Nanobody substitutions against a DUF4325 domain-containing protein

Target, the DUF4325 domain-containing protein from Spiribacter, or possibly one domain of it: MTSAIKPEGSDLASRATGAALRESIEQSARDDGLATVDLSGVQTLAESFADEAFGVLALRHGVDWVVEHVEFHGASEAVLTTIARVIDRRYPVEVA

Starting nanobody, numbered sequentially along the chain: EVQLVESGGGLVQAGGSLRLSCVASGITISNDVMAWYRQPPGNERDWVATIWLKWTAYADSVKGRFTVSRDNAKNTLYLQMNSLEPEDTATYYCWDHDNGIWGQGTLVTVSS

Predicted structure:
Amino acid sequence: MTSAIKPEGSDLASRATGAALRESIEQSARDDGLATVDLSGVQTLAESFADEAFGVLALRHGVDWVVEHVEFHGASEAVLTTIARVIDRRYPVEVA
Amino acid sequence: EVQLVESGGGLVQAGGSLRLSCVASGITISNDVMAWYRQPPGNERDWVATIWLKWTAYADSVKGRFTVSRDNAKNTLYLQMNSLEPEDTATYYCWDHDNGIWGQGTLVTVSS
């Protein structure tokens, strides 16, 4: 049985706890090839938390890596949209 | 010209299924946050489902019955609607968050 990473609390707002989540994701990807993040209890997701947890993750590894190694379960519309926005911010469209 | 065109709506009996399509032209939707919304007669437009890359989110009222998906080769967003109920009667709209555009809508009527 694969254990999901479940962030503590329903209101995720601090960069410190965002960085801790990012490190847990990176560890699970190294150890298991996949990180499953359970967001079903999350009511609010501040952009600062999301940027530190997922934006920096995409900056470090690229969006393709995040798609390959990360699963999000139970996200609301607002949570998923915030994650998309912070990842897009760190991965701007190239102009040819 | 940039547009989203929905199709697949119609009249269906309760318990039935429909698949809606949203074909995009003038833009590529493969990396966009895409969504389905619906507007029941005489009511506000309500969120149904969102997809970004491989990740999805659903309104509680449709979880387990509706599935959003995307075919990047066809530049098309889909909504598979199963176990339809009369409360699902609405005009369904495709939304591209990244470009800020709506489709014109496709009507779904679920009869009891």

All structures and outcomes here are computed predictions, and none comes from a laboratory measurement.

1. Problem: The starting nanobody is the first baseline. What does W52F + G100K, in CDR2 and CDR3, do to it? Solution: The variant is predicted to bind better and becomes the baseline. W52 lay against the target's helical residues I83, A84 and I87; the smaller F52 meets L80, A84, I87 and D88. K100, like the glycine, makes no lasting contact. Elsewhere, the binder's W55 gains target I87 and its N31 gains target Y91, although its K54 loses a salt bridge to target E71. The smaller ring may let its neighbours settle closer, but the two substitutions are not separated.

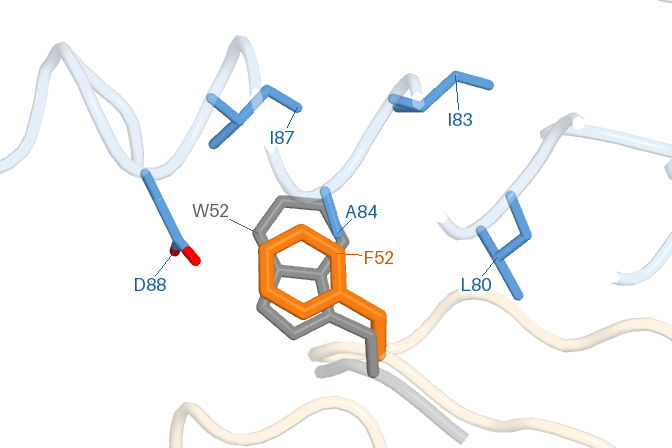
W52F beside target L80, I83, A84, I87 and D88, with the old side chain gray, the new one orange and target residues blue. Dashes in these pictures mark polar contacts in a single prediction; a bond that most other predictions lack is treated as absent in the text.

2. Problem: How does N31R + H97Y, in CDR1 and CDR3, compare? Solution: Predicted affinity increases, and both substitutions are carried forward. Y97 keeps histidine's contact with target T81 and adds a hydrogen bond to target E77, whose carboxylate suits a tyrosine hydroxyl. R31 still rests against target Y91 but lacks asparagine's hydrogen bond to it. The binder's F52 and W55 lose contact with target D88 and E71, respectively. The new bond to E77 is a plausible source of the gain.

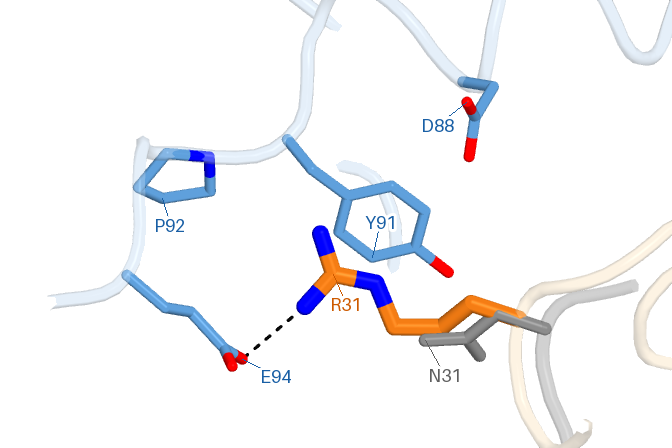
N31R with target D88, Y91, P92 and E94.

3. Problem: What happens when R31N + F52W restores two starting residues? Solution: The variant is predicted to bind more weakly, so the baseline stands. N31 gives up target Y91 and only grazes E94. W52 covers target A84 and I87 as phenylalanine did, but the binder's W55 loses I87. This fits the idea that a bulkier ring at 52 hinders its neighbour, though the lost Y91 contact could also matter.

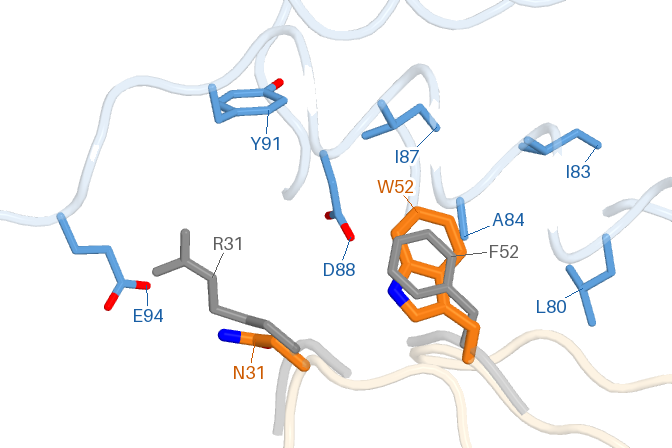
F52W and R31N near target A84, I87, Y91 and E94.

4. Problem: What follows from R31L + Y97W, which makes both positions more hydrophobic? Solution: Predicted affinity decreases sharply, and neither substitution is kept. L31 preserves the contact with target Y91, though without arginine's charge. W97 loses the hydrogen bond to target E77 and only brushes E77 and T81. The contacts point toward position 97, where a larger ring appears unable to replace a well-placed hydroxyl.

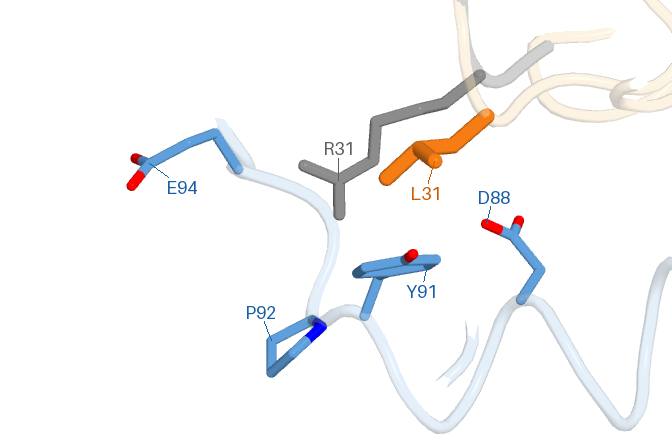
R31L with target D88, Y91, P92 and E94.

5. Problem: How does CDR2 respond to the larger side chains of L53F + K54R? Solution: The predicted effect is negative, leaving the baseline in place. F53 extends leucine's contact with target V67 to V63. R54 keeps the hydrogen bonds to the backbone of target V67 and V70, and gains a salt bridge to E71 while losing lysine's packing against V67. That packing may be worth more than the charge pair, but the contacts do not clearly explain the decline.

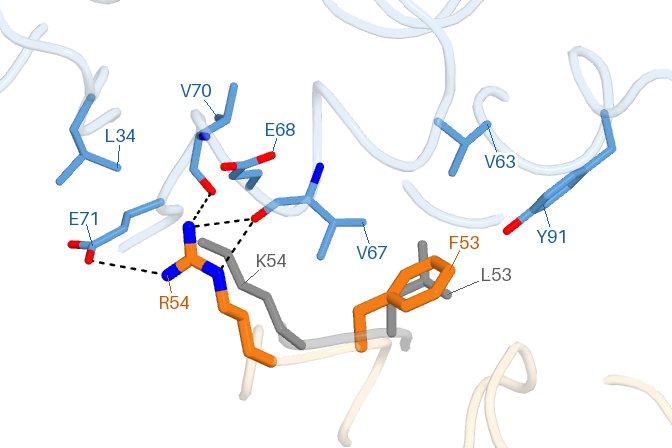
K54R and L53F near target V63, V67, V70 and E71.

6. Problem: Also in CDR2, what is the effect of L53I + A57L? Solution: The variant is much less likely to bind, by the model, and is set aside. In the baseline, L53 touches target V67 and A57 touches target L80. The variant has no reliable placement, so its contacts cannot be read. Isoleucine only rearranges leucine's atoms, whereas leucine is much larger than alanine, making crowding at 57 a reasonable guess.

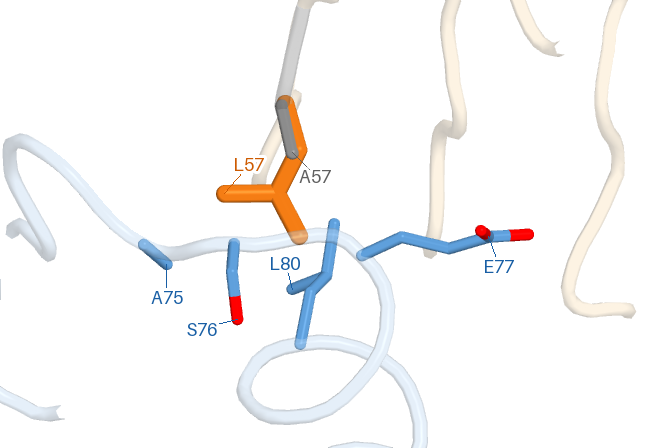
A57L, laid onto the baseline's pose, with target A75, S76, E77 and L80.

7. Problem: L53Y + Y97I adds a tyrosine to CDR2 and removes one from CDR3. How does it fare? Solution: It is predicted to bind far worse and is dropped. Y53 reaches target V63 as well as V67, as F53 did. I97 cannot hydrogen-bond to target E77 and makes only slight contact with T81. That loss is a likely cost, and neither variant with a ring at 53 suggests that reaching V63 pays.

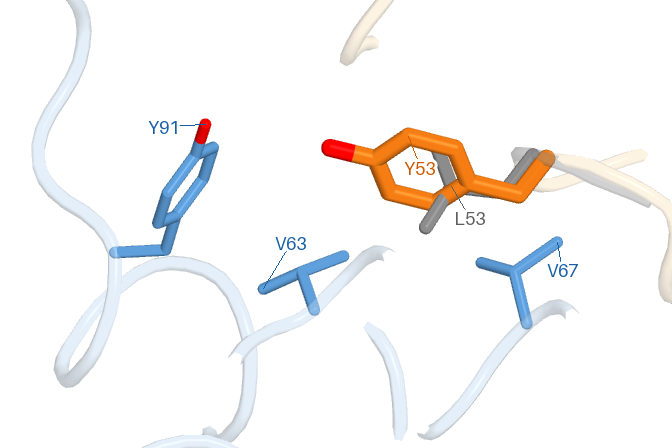
L53Y with target V63, V67 and Y91.

8. Problem: What does R31D + W55Q do, reversing a charge in CDR1 and making a CDR2 residue polar? Solution: Predicted affinity decreases greatly, and the baseline is unchanged. The variant's position on the target is uncertain. Baseline W55 nestles among target V66, V67, F72 and I87 and hydrogen-bonds to the backbone of V70; glutamine offers little of that broad hydrophobic surface. D31 also replaces the arginine beside target Y91 with an acid, near acidic target D88 and E94. Either change could contribute.

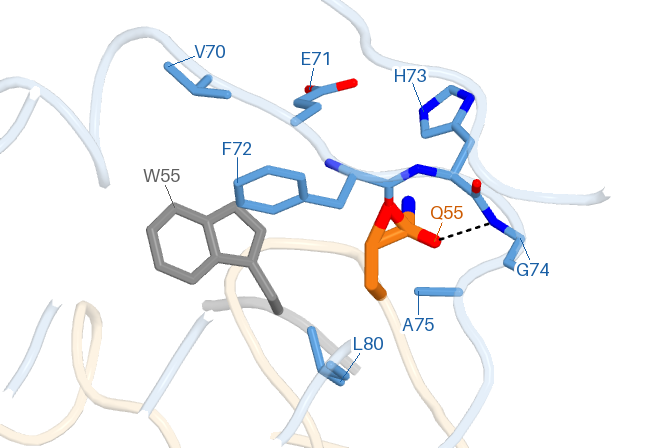
W55Q with target V70, E71, F72, A75 and L80.

9. Problem: What comes of D32L + V33T, at adjacent CDR1 positions? Solution: The variant is predicted to bind more tightly and becomes the new baseline. V33 only skimmed target T81 and A84, whereas the similarly sized T33 sits against A84. Neither aspartate nor leucine at 32 has a steady target contact. Removing a negative charge may help against this acidic target, or the loop may sit differently; the small contact change does not settle the cause.

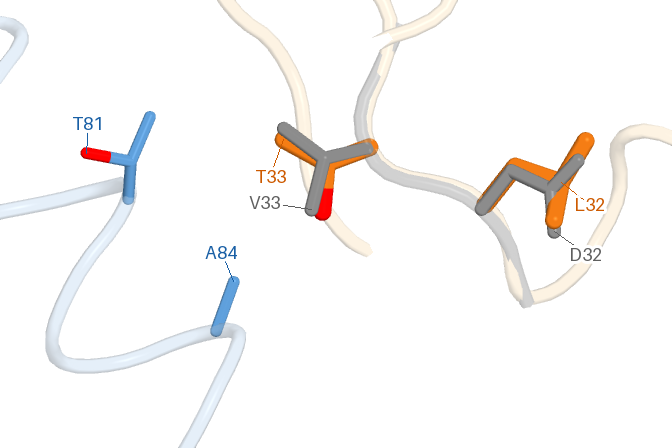
V33T and D32L with target T81 and A84.

10. Problem: How does the larger aromatic pair F52W + D98Y compare with this baseline? Solution: The predicted effect is strongly negative, and the pair is rejected. Y98 removes an acid close to target D88 and touches target V95, while W52 adds target I83 to A84 and I87. However, the binder's R31 loses target Y91, T33 loses A84 and W55 loses I87. That last loss also accompanied F52W in variant 3, suggesting that added bulk disrupts the surrounding fit.

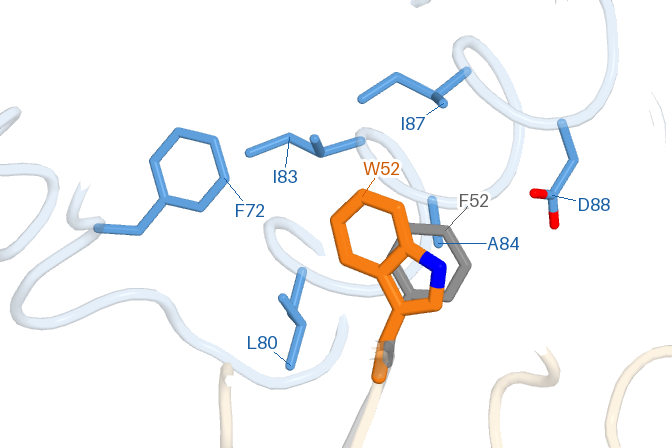
F52W with target L80, I83, A84, I87 and D88.

11. Problem: What happens with T50H + W55L, both in CDR2? Solution: The variant is predicted to bind far more weakly and goes no further. No dependable complex emerges. Histidine puts a ring where the compact T50 met target L80. Leucine stays hydrophobic, but it is smaller than W55, which spanned target V66, V67, E71, F72 and I87, and its side chain cannot hydrogen-bond. Together with variant 8, this suggests that tryptophan matters at 55, though neither variant isolates it.

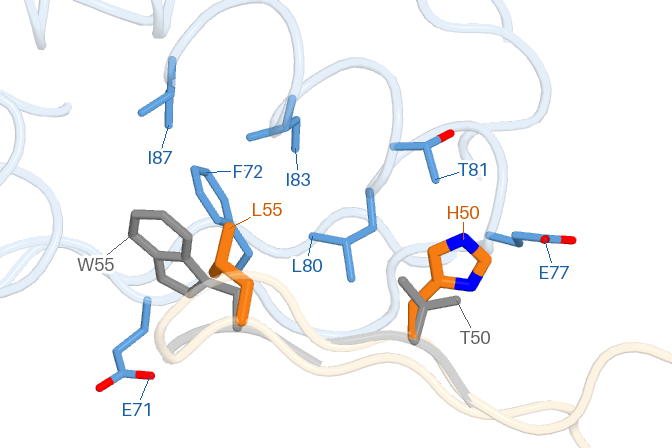
W55L and T50H, laid onto the baseline's pose, near target E71, F72, E77, L80 and I87.

12. Problem: What is the effect of the conservative CDR2 pair F52Y + L53I? Solution: Predicted affinity is about the same, so the baseline is retained. Y52 keeps target A84 and I87 and hydrogen-bonds to both the side chain and backbone of D88. I53 keeps target V67 and adds Y91, while the binder's T33 loses target A84. The new bonds may merely repay the cost of displacing water. Because L53I is tolerated here, A57L becomes the likelier cause in variant 6.

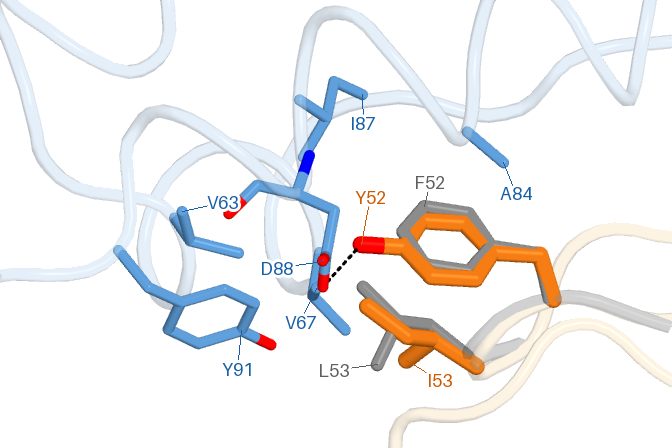
F52Y and L53I near target V67, A84, I87, D88 and Y91.

13. Problem: What does T50I + A57F achieve with more hydrophobic bulk in CDR2? Solution: The variant is predicted to bind much worse and is not adopted. Both original residues touched target L80. I50 now meets E77 instead, placing a nonpolar side chain against a charged one, while F57 keeps L80 and adds target F72. The space around L80 may suit small residues better, even when a large one finds another partner.

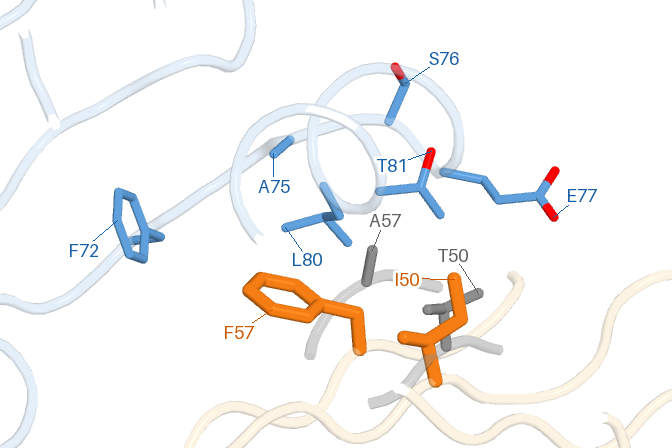
A57F and T50I near target F72, A75, E77 and L80.

14. Problem: A57T + Y97F adds a hydroxyl in CDR2 and removes one in CDR3. What results? Solution: Predicted affinity decreases steeply, and the baseline holds. T57 keeps target L80 and gains a hydrogen bond to the backbone of A75. F97 still lies against target E77 and T81 but cannot hydrogen-bond to E77, and the binder's T33 loses target A84. Since the ring contacts survive, the missing hydroxyl looks important, although enlarging position 57 may also cost something.

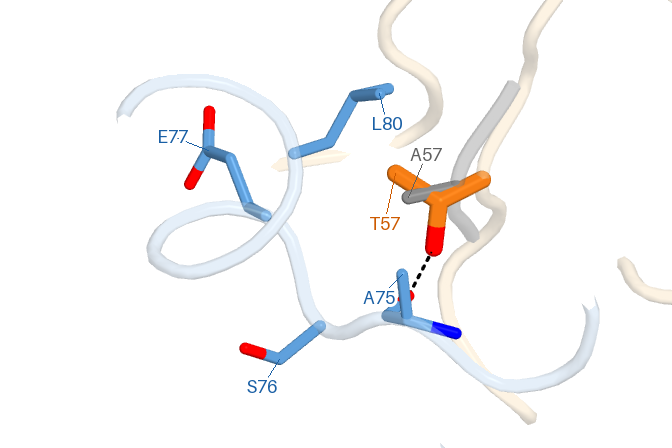
A57T with target A75, S76, E77 and L80.

15. Problem: How does T56D + Y97P, in CDR2 and CDR3, fare? Solution: By the model, this variant is far less likely to bind, and it is discarded. D56, like threonine, scarcely reaches target L80. P97 has no stable target contact, giving up both the bond to E77 and the packing against E77 and T81. That loss probably dominates, though proline may also distort the binder's backbone and D56 adds negative charge.

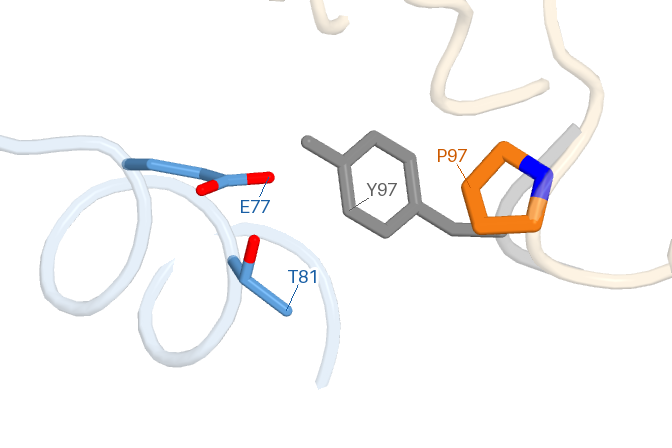
Y97P with target E77 and T81.

16. Problem: What follows when R31P + Y97L makes both positions nonpolar? Solution: The predicted effect is large and negative, so the baseline stays. P31 leaves target Y91 and only brushes D88. L97 loses target E77 and retains just a glancing contact with T81, while the binder's T33 loses target A84. Both loops appear to loosen their hold, so neither substitution can be singled out.

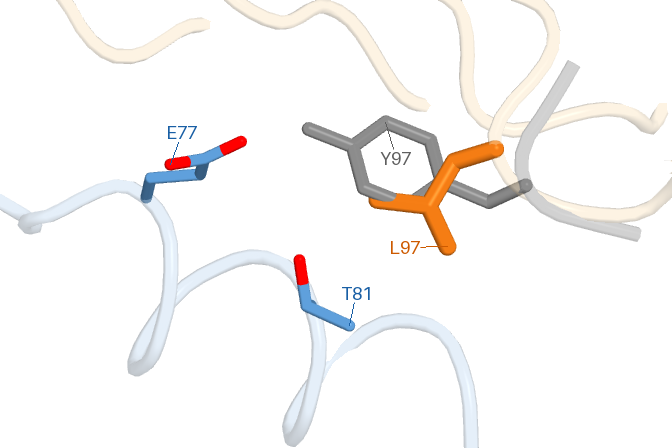
Y97L with target E77 and T81.

17. Problem: And what about the polar, uncharged pair R31Q + Y97S? Solution: The variant is predicted to bind much more weakly and is not kept. Q31 maintains the contact with target Y91, but S97 has no steady partner and the binder's T33 loses target A84. Serine has a hydroxyl, yet seems too short to deliver it to target E77. Read alongside variant 14, this suggests that position 97 needs both reach and hydrogen bonding.

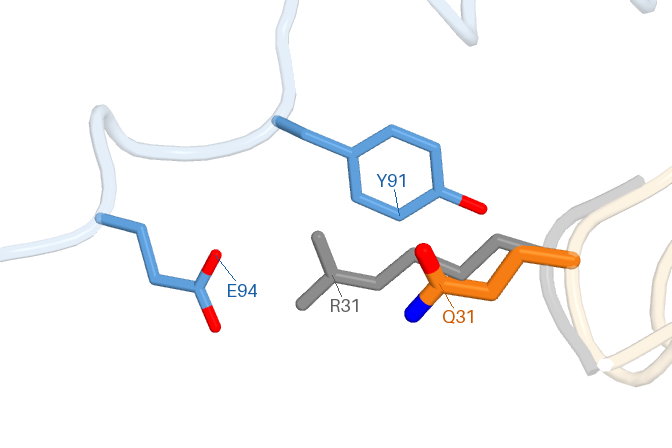
R31Q with target Y91 and E94.

18. Problem: What does T56I + D98S, in CDR2 and CDR3, change? Solution: Predicted affinity is essentially unchanged, and the baseline remains. I56 is as marginal to target L80 as threonine was. S98 removes the like-charge pairing with target D88 but forms no lasting contact. Unless the two substitutions offset each other, that apparent repulsion costs little.

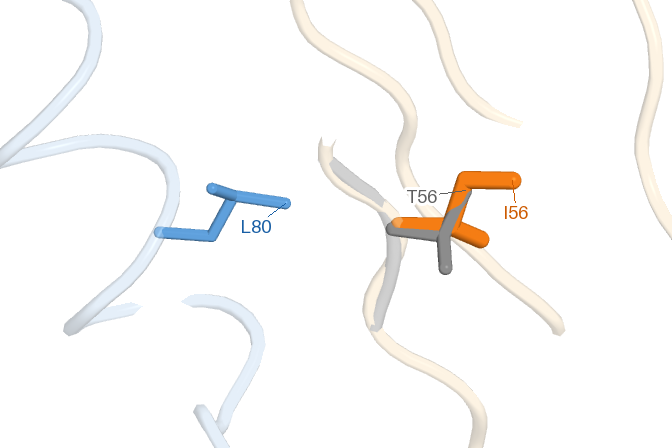
T56I with target L80.

The best design overall is variant 9, which carries N31R + D32L + V33T + W52F + H97Y + G100K. It is predicted to bind far better than the starting nanobody, with a confidently modelled interface.

Final sequence: EVQLVESGGGLVQAGGSLRLSCVASGITISRLTMAWYRQPPGNERDWVATIFLKWTAYADSVKGRFTVSRDNAKNTLYLQMNSLEPEDTATYYCWDYDNKIWGQGTLVTVSS

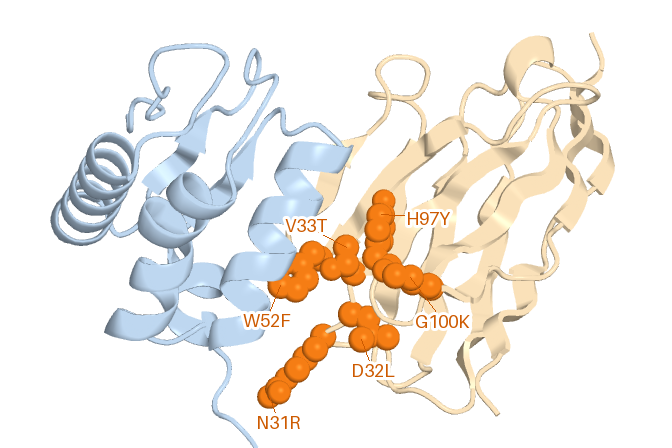
The whole final complex, with the target pale blue, the binder pale orange and the side chains that differ from the start as orange spheres.

Because every variant changes two positions, the preferences of single residues remain inferences. The predictions favor a CDR2 that covers the target's hydrophobic surface. The binder's W55 spans target V66, V67, F72 and I87, and both it and K54 hydrogen-bond to the backbone of V70. A single aromatic ring at binder position 52 suits target A84 and I87, an aliphatic residue at 53 suits V67, and the small T50 and A57 suit L80.

At target E77, the predictions favor hydrogen-bond donors with enough reach: the binder's framework Y37 and its CDR3 Y97, with framework W47 packed alongside. In CDR1, they favor keeping R31 against target Y91 and the L32 and T33 pair, with T33 beside target A84. Binder positions 56 and 98 seem to tolerate some change.

The predictions argue against replacing the binder's W55 or Y97, enlarging positions 50 or 57, or placing tryptophan at 52 or an aromatic ring at 53. They favor preserving this close fit over adding contacts that disturb it.